# Walking a nanobody across a greasy sheet: substitutions against a DUF4440 domain

The surface covered here is a patch of β-strands, mostly hydrophobic. Ile60, Met62, Ala67, Val69, Trp94 and Trp101 of the target form its center, Lys96 lies on a neighboring stretch of strand, and the flexible start of the chain (Met1, Asp2) and loop residue Gln58 sit at the rim. The target is a DUF4440 domain-containing protein from *Pseudomonas*, and the binder is a nanobody, which reaches it with three loops, CDR1, CDR2 and CDR3. No laboratory measurement stands behind anything below: structures and outcomes alike were computed.

Target sequence: MDHLTQAMLHKDIAQLQALTADNLTYGHSSGKIQNKQEFIADIETGRSGFKTLEMQKQTIIMNGDTALVRNHFSAQAVNSGVEVPTEIENFQVWQKQKGKWLLIGRQAYKF

Starting nanobody: QVQLQESGGGLVQPGGSLRLSCAASGTTFSGNAIGWYRQAPGKERELVASIFLGTMKWYAESVEGRFTISRDNVKNTLYLQMNSLKPEDTAMYYCRDWDTDSWGQGTQVTVSS

Here is the predicted structure of the unmutated complex.
């Protein structure tokens, strides 16, 4: 389980802050787009959460200081206490900034 | 500063197997973005396999199903298990750490009857 998935599943706020860029855009399949502070706050307060979370069929393209990740996001989400089975496609852009890899963008989508 | 040391190369017959190792040392090694390149004579260096953020693996199409990348976090060691080796796999194999923009010195793999 990668560090981002672990941090989301276990509500590790310090690790979420360490893995995300200050200019993060975090898009949901609903069309909602969050900045870094909004994304982390939803995890911290329990408006977004996970009983289970798995990244499946994961692929990655490394191109210099940029990494492009695609996977299937499979979860038993818990949103404000309500369990929601979630199966969505997931695209992430990571960038090396000052020697650290940070998530700069994520977009979920459905077919 | 990170120092990368490859080992495990050698001469092997077609269909054989080798396991490459890359030992990492130094005060800045994190291992979040690491992988293997290879360079055959007269060719450009190509990415063979990578691990990103500990578990996100990628393989070049030419090696998928035959090669397996893995990492031992306790030993700070990256591995490349190479099965069903072909003459086309003959190359100098390099360990790459994108975190520190570091390269190893390479280990030669030769697949010949």
């Amino acid at each position: 389980m990668d560090h981002l998935t672990q941090a989301m599943l276990h509500k590790d706020i310090a690790q979420l802050q360490a893995l995300t860029a200050d200019n993060l855009t975090y898009g949901h399949s609903s069309g909602k787009i969050q900045n870094k502070q909004e994304f982390i706050a939803d995890i911290e307060t329990g408006r977004s959460g996970f009983k289970t979370l798995e990244m499946q069929k994961q692929t990655i393209i490394m191109n210099g200081d940029t990494a492009l990740v695609r996977n299937h996001f499979s979860a038993q989400a818990v949103n404000s206490g309500v369990e929601v089975p979630t199966e969505i496609e997931n695209f992430q852009v990571w960038q090396k900034q000052k020697g650290k890899w940070l998530l700069i963008g994520r977009q979920a989508y459905k077919f | 500063q990170v120092q990368l040391q490859e080992s495990g190369g050698g001469l092997v017959q077609p269909g054989g197997s080798l396991r490459l190792s890359c030992a990492a040392s130094g005060t800045t090694f994190s291992g979040n973005a690491i992988g293997w390149y290879r360079q055959a004579p007269g060719k450009e260096r190509e990415l063979v396999a990578s691990i990103f953020l500990g578990t996100m693996k990628w393989y070049a199409e030419s090696v998928e199903g035959r090669f397996t990348i893995s990492r031992d976090n306790v030993k700070n060691t990256l591995y490349l298990q190479m099965n069903s080796l072909k003459p086309e796999d003959t190359a100098m194999y390099y360990c790459r750490d994108w975190d520190t923009d570091s390269w190893g010195q390479g280990t030669q793999v030769t697949v010949s009857s």

Both chains are numbered sequentially from their first residue, not by an antibody scheme.

In the starting model, Phe52 of CDR2 lay across the hydrophobic center, touching all six residues named there. Around it, the binder's Leu53 met the target's Trp94, Thr55 and Met56 reached toward the rim, and Ala33 of CDR1 rested against the target's Trp101. From CDR3, Trp98 covered the target's Met62 and Asp99 hydrogen-bonded to Trp101. Each substitution below was made on the current lead, meaning the best design so far.

## Phe52 to Ile

Phe52, in the middle of CDR2, touched the target's Ile60, Met62, Ala67, Val69, Trp94 and Trp101. Isoleucine is also hydrophobic, but smaller and not aromatic. The substitution was predicted to render the binder less potent, so the starting design stayed the lead. The model gave no reliable placement for the variant, so its contacts cannot be read. A likely reason is that isoleucine fills less of this broad patch than a flat ring does.

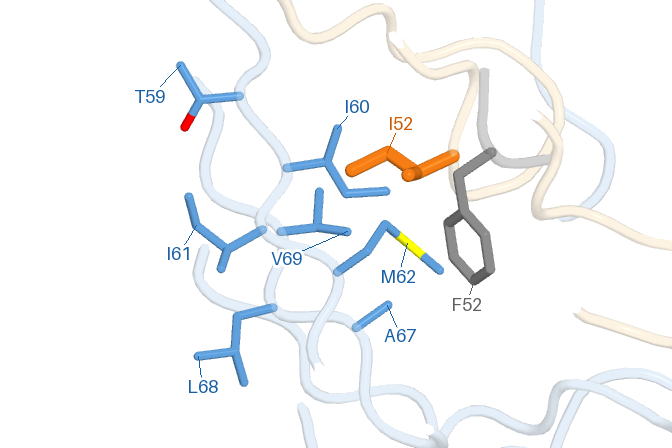
Phe52 to Ile laid onto the earlier design's pose, with the old side chain in gray, the new one in orange and target residues, including Ile60, Met62 and Val69, in blue. Only one of the repeated predictions is pictured each time, with dashes for its possible hydrogen bonds; the text follows the consensus of the predictions, so the two can differ.

## Ser50 to Thr

Ser50, at the start of CDR2, made only slight contact with the target's Met62. Threonine keeps the hydroxyl and adds a methyl group. Within the binder, this change increased the predicted affinity, and the design became the current lead. Thr50 now rested firmly against Met62, plausibly through that extra methyl. Elsewhere, Asn32 and Leu53 gained hydrogen bonds to the target's His3, while Thr55 lost its hydrogen bond to the backbone of Asp2.

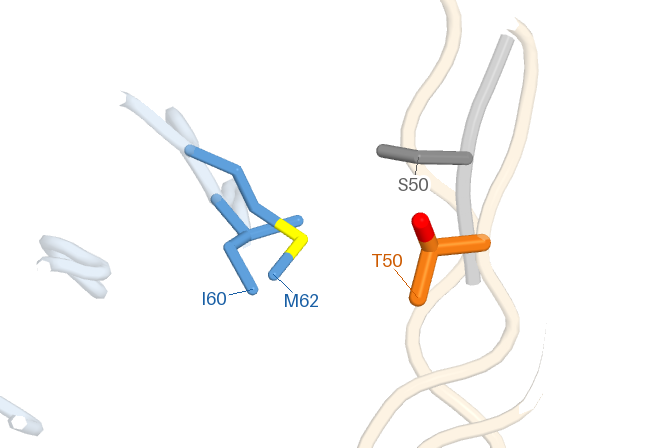
Ser50 to Thr beside the target's Ile60 and Met62.

## Leu53 to Asp

In the new lead, Leu53 of CDR2 packed against the target's His3 and Trp94 and shared a backbone-to-backbone hydrogen bond with His3. Aspartate swaps its hydrophobic side chain for a negative charge. Versus the current lead, the design was predicted to bind far worse, and it was dropped. No dependable pose emerged. The probable cause is the cost of placing a charge where a hydrophobic side chain had sat against a tryptophan.

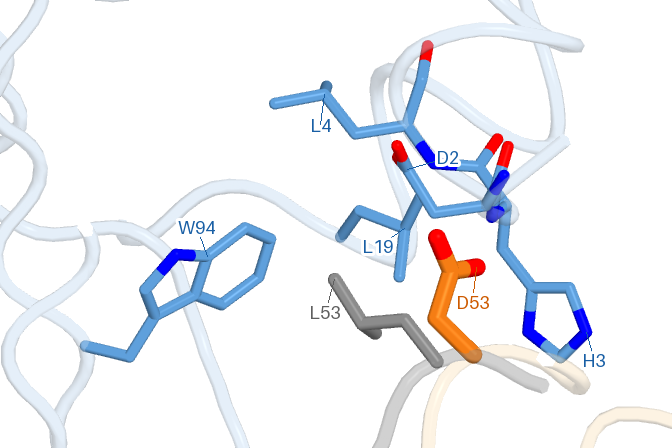
Leu53 to Asp laid onto the earlier design's pose, near the target's His3 and Trp94.

## Leu53 to Lys

The same leucine, with the same contacts to the target's His3 and Trp94, was next exchanged for lysine, which is long and positively charged. Predicted affinity was far lower than the current lead's, which stayed in place. Again the model could not settle on a pose. Since the negative and the positive charge both fared badly, the trouble probably lies in charge itself rather than in its sign.

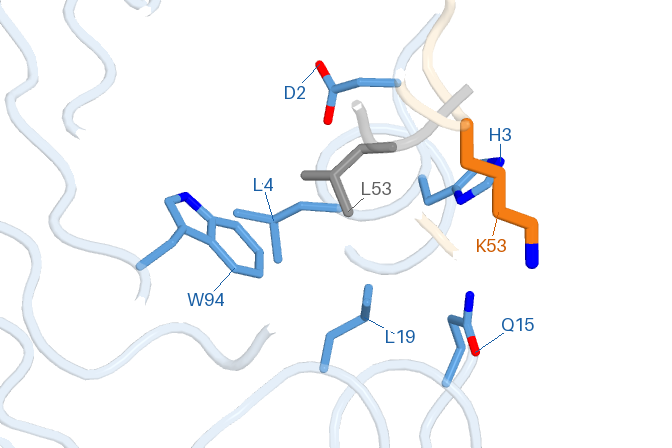
Leu53 to Lys laid onto the earlier design's pose, near the target's His3 and Trp94.

## Trp58 to Leu

Trp58, at the far end of CDR2, packed against Ile60, Ile61 and Met62 of the target. Leucine is hydrophobic but much smaller, with no ring. The substitution left the binder a weaker one by prediction, and the lead did not change. The variant's contacts could not be modelled with confidence. Loss of the broad aromatic surface is a reasonable suspect.

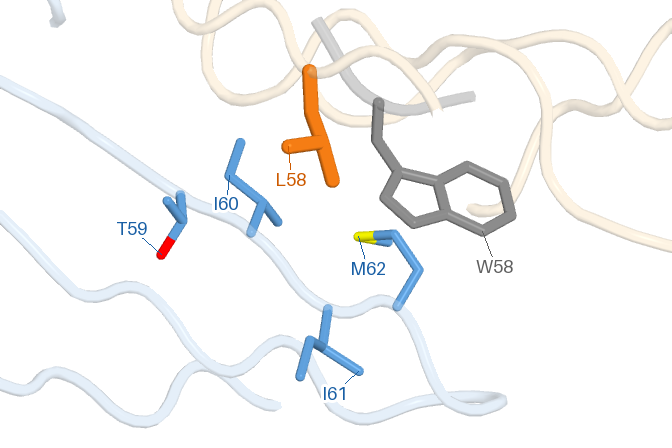
Trp58 to Leu beside the target's Ile60, Ile61 and Met62.

## Phe52 to Val

Back at the center, Phe52 now touched the target's Ile60, Met62, Ala67, Trp94 and Trp101. Valine is smaller still than isoleucine. The change was predicted to render the binder far less potent, and it was not kept. The pose was too uncertain to interpret, but the result fits the idea that a short aliphatic side chain leaves this patch poorly filled.

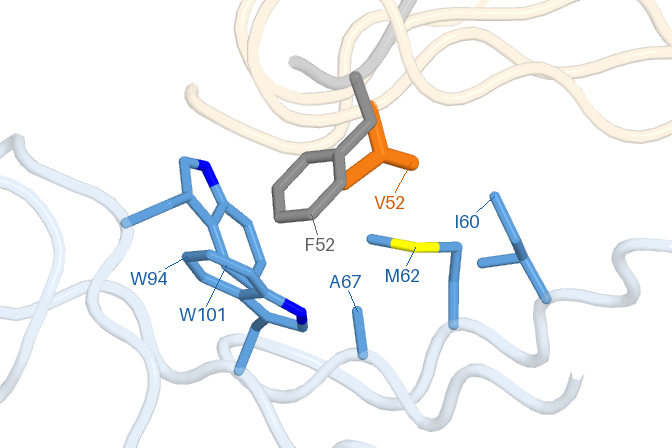
Phe52 to Val among the target's Ile60, Met62, Ala67, Trp94 and Trp101.

## Met56 to Trp

Met56, in the second half of CDR2, packed against the target's Gln58, Ile60 and Val69. Tryptophan is larger and aromatic, and its ring nitrogen can hydrogen-bond. Within the binder, this change increased the predicted affinity, and the design became the current lead, carrying Thr50 and Trp56 together.

Trp56 hydrogen-bonded to the target's Asp2 and packed against Asp2, Met55, Gln58, Val69, Gln92 and Trp94. The whole binder also shifted: Trp98 regained its contact with Met62 and its backbone hydrogen bond to Lys96, while Asn32 and Leu53 let go of His3. The larger side chain's wider reach probably helped, though the shift makes its own share hard to judge.

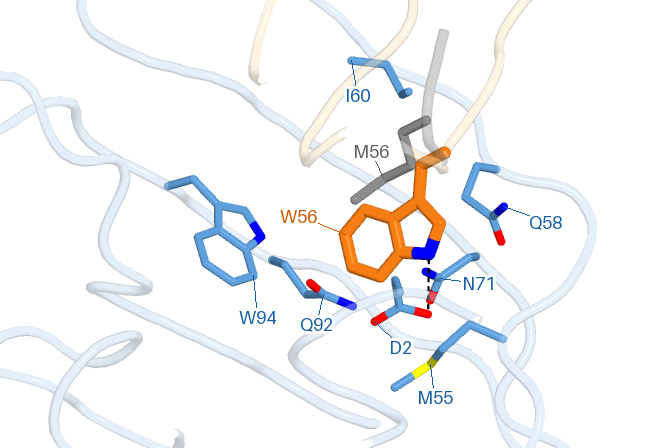
Met56 to Trp near the target's Asp2, Met55, Gln58, Gln92 and Trp94.

## Leu53 to Pro

After the shift, Leu53 packed only against the target's Trp94. Proline is hydrophobic too, but its ring stiffens the backbone. Versus the current lead, the design was predicted to bind far worse, and it was set aside. No trustworthy pose was available. Charge cannot be blamed this time; the rigid backbone, the smaller side chain or both may be at fault.

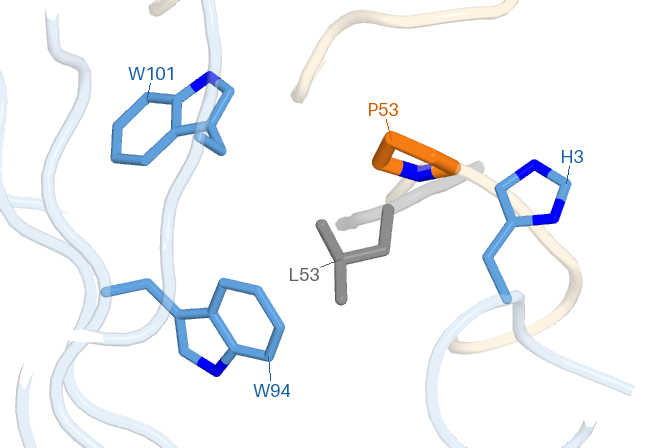
Leu53 to Pro laid onto the earlier design's pose, near the target's His3, Trp94 and Trp101.

## Phe52 to Tyr

Phe52 again touched all six central residues of the target, Val69 included. Tyrosine keeps the ring and adds one hydroxyl. Predicted affinity was far lower than the current lead's, which held its place. The model offered no clear pose. Because the ring was retained, the added polar group, buried among hydrophobic neighbors, is the likeliest culprit.

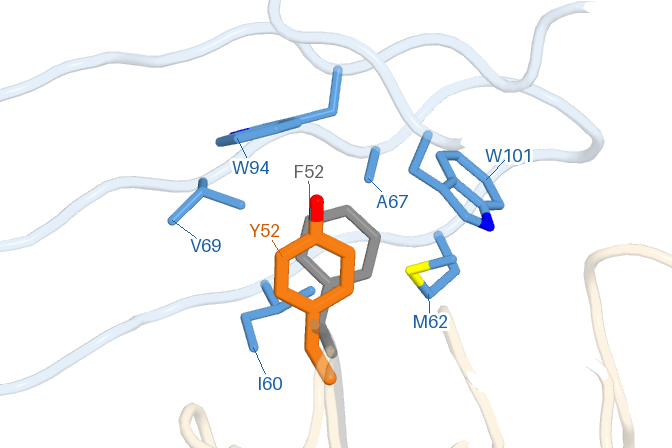
Phe52 to Tyr laid onto the earlier design's pose, among the target's Ile60, Met62, Val69, Trp94 and Trp101.

## Phe52 to Leu

With the same six target contacts at stake, Phe52 was replaced by leucine, a flexible, ringless hydrophobic residue. This left the binder a much weaker one by prediction, and the lead was unchanged. The variant's contacts were again unreadable. Like isoleucine and valine, leucine is hydrophobic but lacks the aromatic ring, which appears to matter here.

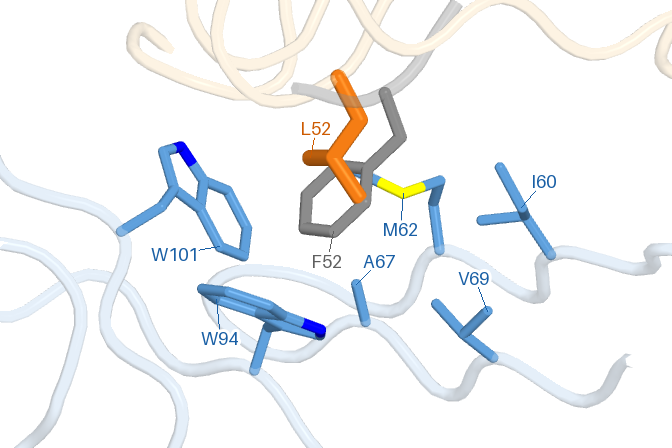
Phe52 to Leu among the target's Ile60, Met62, Ala67, Val69, Trp94 and Trp101.

## Trp98 to Ile

Trp98, in CDR3, packed against the target's Met62, and its backbone hydrogen-bonded to Lys96. Isoleucine keeps the hydrophobic character but loses the large ring system. The substitution was predicted to render the binder far less potent, and it was rejected. No pose could be relied on. A backbone hydrogen bond does not depend directly on the side chain, so lost aromatic bulk is the simpler explanation.

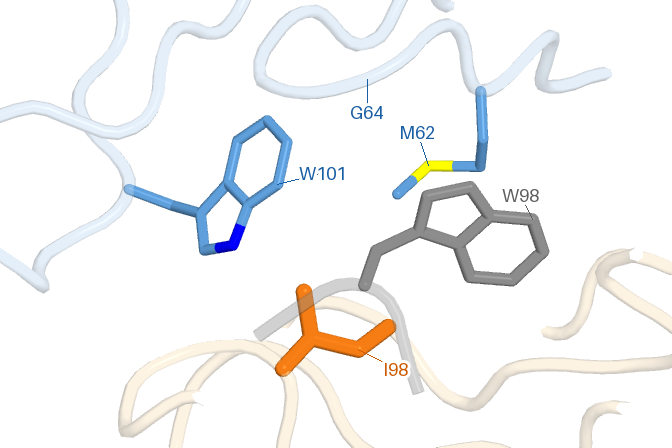
Trp98 to Ile near the target's Met62, Gly64 and Trp101.

## Asp99 to Val

Next along CDR3, Asp99 made a backbone hydrogen bond to the target's Lys96 and another hydrogen bond to Trp101. Valine is similar in size to neither a ring nor a long chain, and its side chain cannot hydrogen-bond. Within the binder, this change decreased the predicted affinity, and the lead stood.

Val99 only grazed the target's Gly99 and Lys100. Trp98 also lost its contacts with Met62 and Lys96, and new hydrogen bonds from Asn32, Leu53 and Trp56 did not make up the difference. Loss of the polar side chain probably started the trouble.

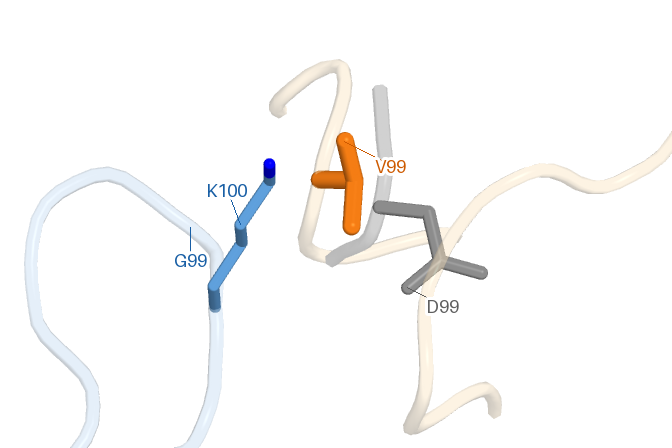
Asp99 to Val, with the old binder laid onto the new pose, near the target's Gly99 and Lys100.

## Thr55 to Ile

Thr55 of CDR2 packed against the target's Asp2. Isoleucine is larger and has no hydroxyl. Versus the current lead, the design was predicted to bind far worse, and it was not carried forward. Yet Ile55 touched both Met1 and Asp2, and the only listed loss was Trp56's contact with the target's Met55. The contacts do not account for so large a drop.

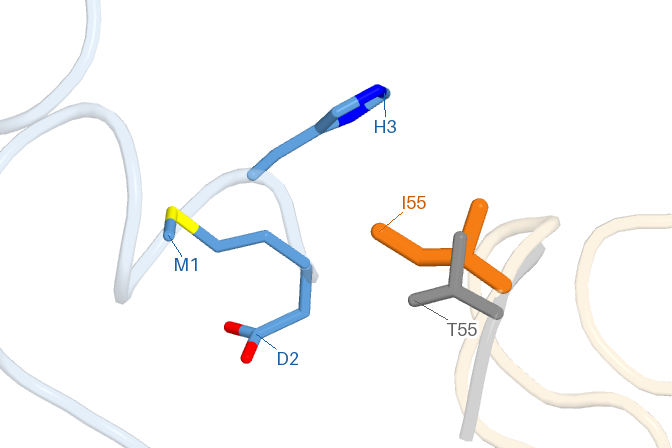
Thr55 to Ile near the target's Met1, Asp2 and His3.

## Trp58 to Phe

In the current lead, Trp58 packed against the target's Thr59 and Ile60. Phenylalanine is smaller but still aromatic. Predicted affinity was higher than the current lead's, and the design took its place, now carrying Thr50, Trp56 and Phe58.

Phe58 reached Gln58, Thr59, Ile60 and Val69 of the target. Nearby, Trp56 exchanged its hydrogen bond to Asp2 for one to Gln58, Lys57 added a backbone hydrogen bond to Gln58, and Leu53 gained contact with Trp101. The smaller ring may simply fit better.

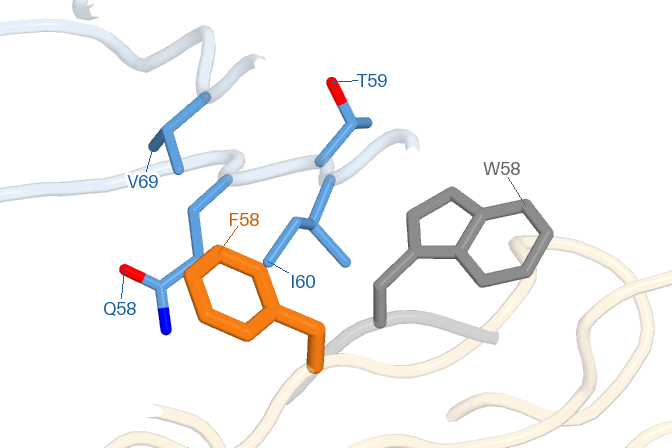
Trp58 to Phe beside the target's Gln58, Thr59, Ile60 and Val69.

## Asn32 to Phe

Asn32, in CDR1, made only marginal contact with the target's Trp101. Phenylalanine is larger and hydrophobic. The substitution left the binder about equally good by prediction, and the lead was retained. Phe32 also made only marginal contact with Trp101, which is probably why so marked a change in chemistry mattered so little.

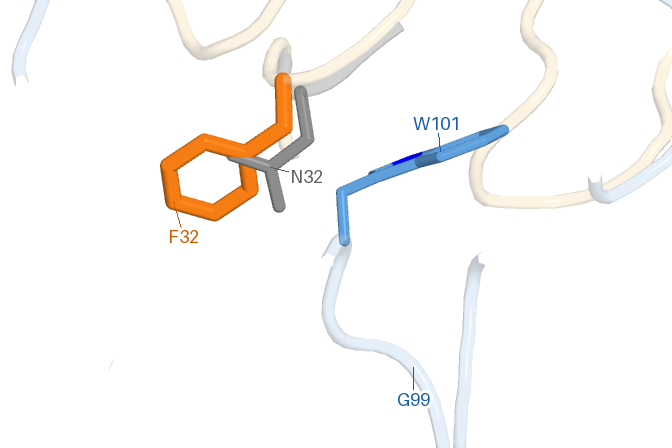
Asn32 to Phe near the target's Gly99 and Trp101.

## Ala33 to Asn

Its neighbor Ala33 packed against the target's Trp101. Asparagine is larger and polar. The change was predicted to render the binder neither appreciably more nor less potent, and the lead remained. Asn33 still packed against Trp101, so the contact evidently tolerates some polarity.

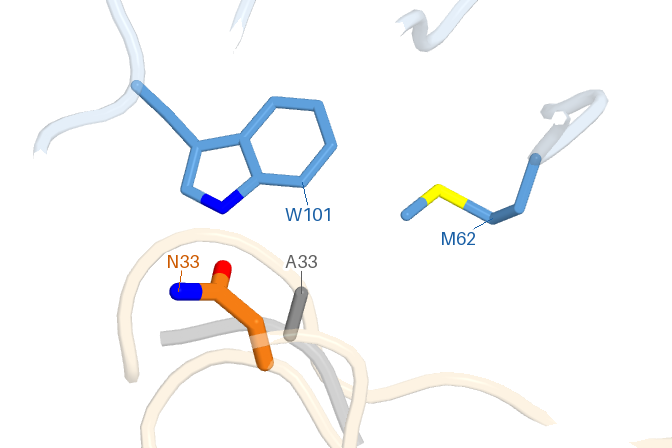
Ala33 to Asn near the target's Met62 and Trp101.

## Phe52 to Lys

Phe52 now touched the target's Ile60, Met62, Ala67, Trp94 and Trp101. Lysine brings a positive charge on a flexible chain. Within the binder, this change greatly decreased the predicted affinity, and it was discarded. No firm pose resulted. Burying a charge among hydrophobic residues is costly, which likely explains the drop.

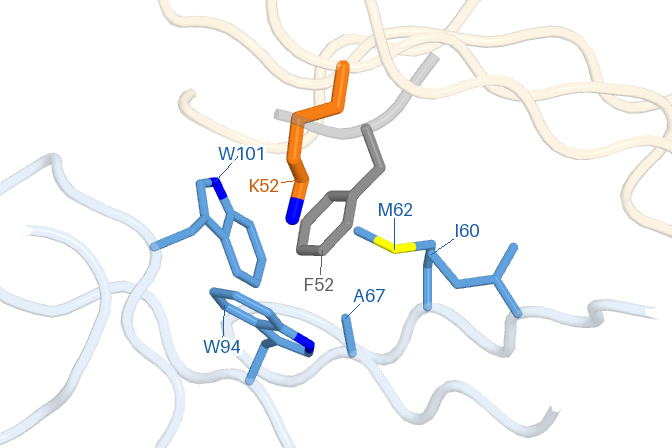
Phe52 to Lys laid onto the earlier design's pose, among the target's Ile60, Met62, Ala67, Trp94 and Trp101.

## Thr55 to Asn

In the current lead, Thr55 only brushed the target's Met1 and His3. Asparagine is larger and polar. Versus the current lead, the design was predicted to bind far worse, and it was not adopted. Asn55 packed against Asp2, but Trp56 and Lys57 both lost their hydrogen bonds to the target's Gln58. Those losses may contribute, though they hardly seem enough alone.

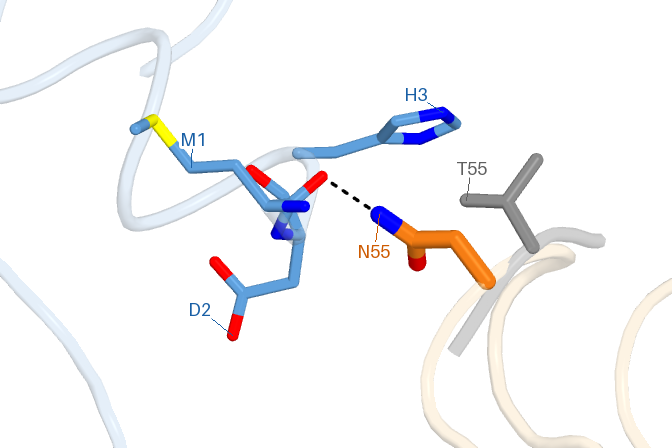
Thr55 to Asn near the target's Met1, Asp2 and His3.

## The final design

The best design overall was the one reached with Trp58 to Phe. It differs from the start by Ser50 to Thr, Met56 to Trp and Trp58 to Phe, and was predicted to bind far better than the starting nanobody.

Final nanobody: QVQLQESGGGLVQPGGSLRLSCAASGTTFSGNAIGWYRQAPGKERELVATIFLGTWKFYAESVEGRFTISRDNVKNTLYLQMNSLKPEDTAMYYCRDWDTDSWGQGTQVTVSS

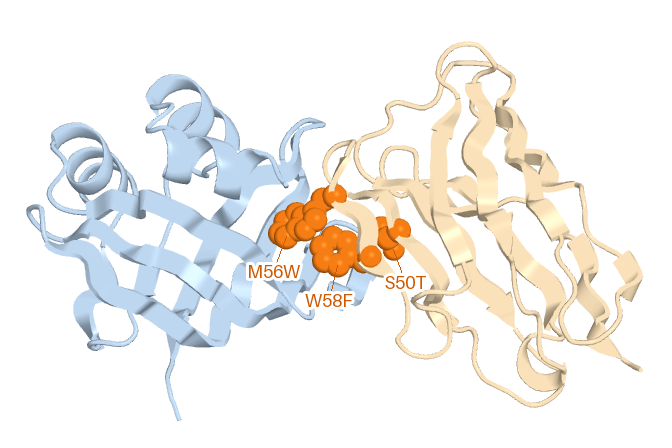
The whole final complex, with the target in pale blue, the binder in pale orange and the side chains that differ from the start as orange spheres.

## What this target wants from a binder

The predictions favor an aromatic, wholly hydrophobic side chain at the center of CDR2. Phe52 covers the target's Ile60, Met62, Ala67, Trp94 and Trp101, and every replacement tried, whether aliphatic, hydroxylated or charged, was predicted to be worse. Beside it, leucine is favored at position 53, against the target's Trp94 and Trp101; charge and proline both did badly there.

Around this core, the predictions favor threonine at 50, against the target's Met62, and tryptophan at 56, which spans the target's Asp2, Gln58, Val69 and Trp94. At 58, phenylalanine did better than tryptophan, and leucine did worse than tryptophan in an earlier lead, which points to a modest aromatic ring. Thr55 is best left alone, since both larger replacements failed for reasons the contacts do not settle.

In CDR3, the predictions favor keeping Trp98 for its bulk over the target's Met62, and Asp99 for its hydrogen bonds to Lys96 and Trp101, though only one replacement was tried at each. CDR1 looks more forgiving: the single changes at 32 and 33 made little difference. Above all, the predictions advise against putting charge or stray polar groups into the hydrophobic center, or trading its aromatic rings for smaller aliphatic side chains.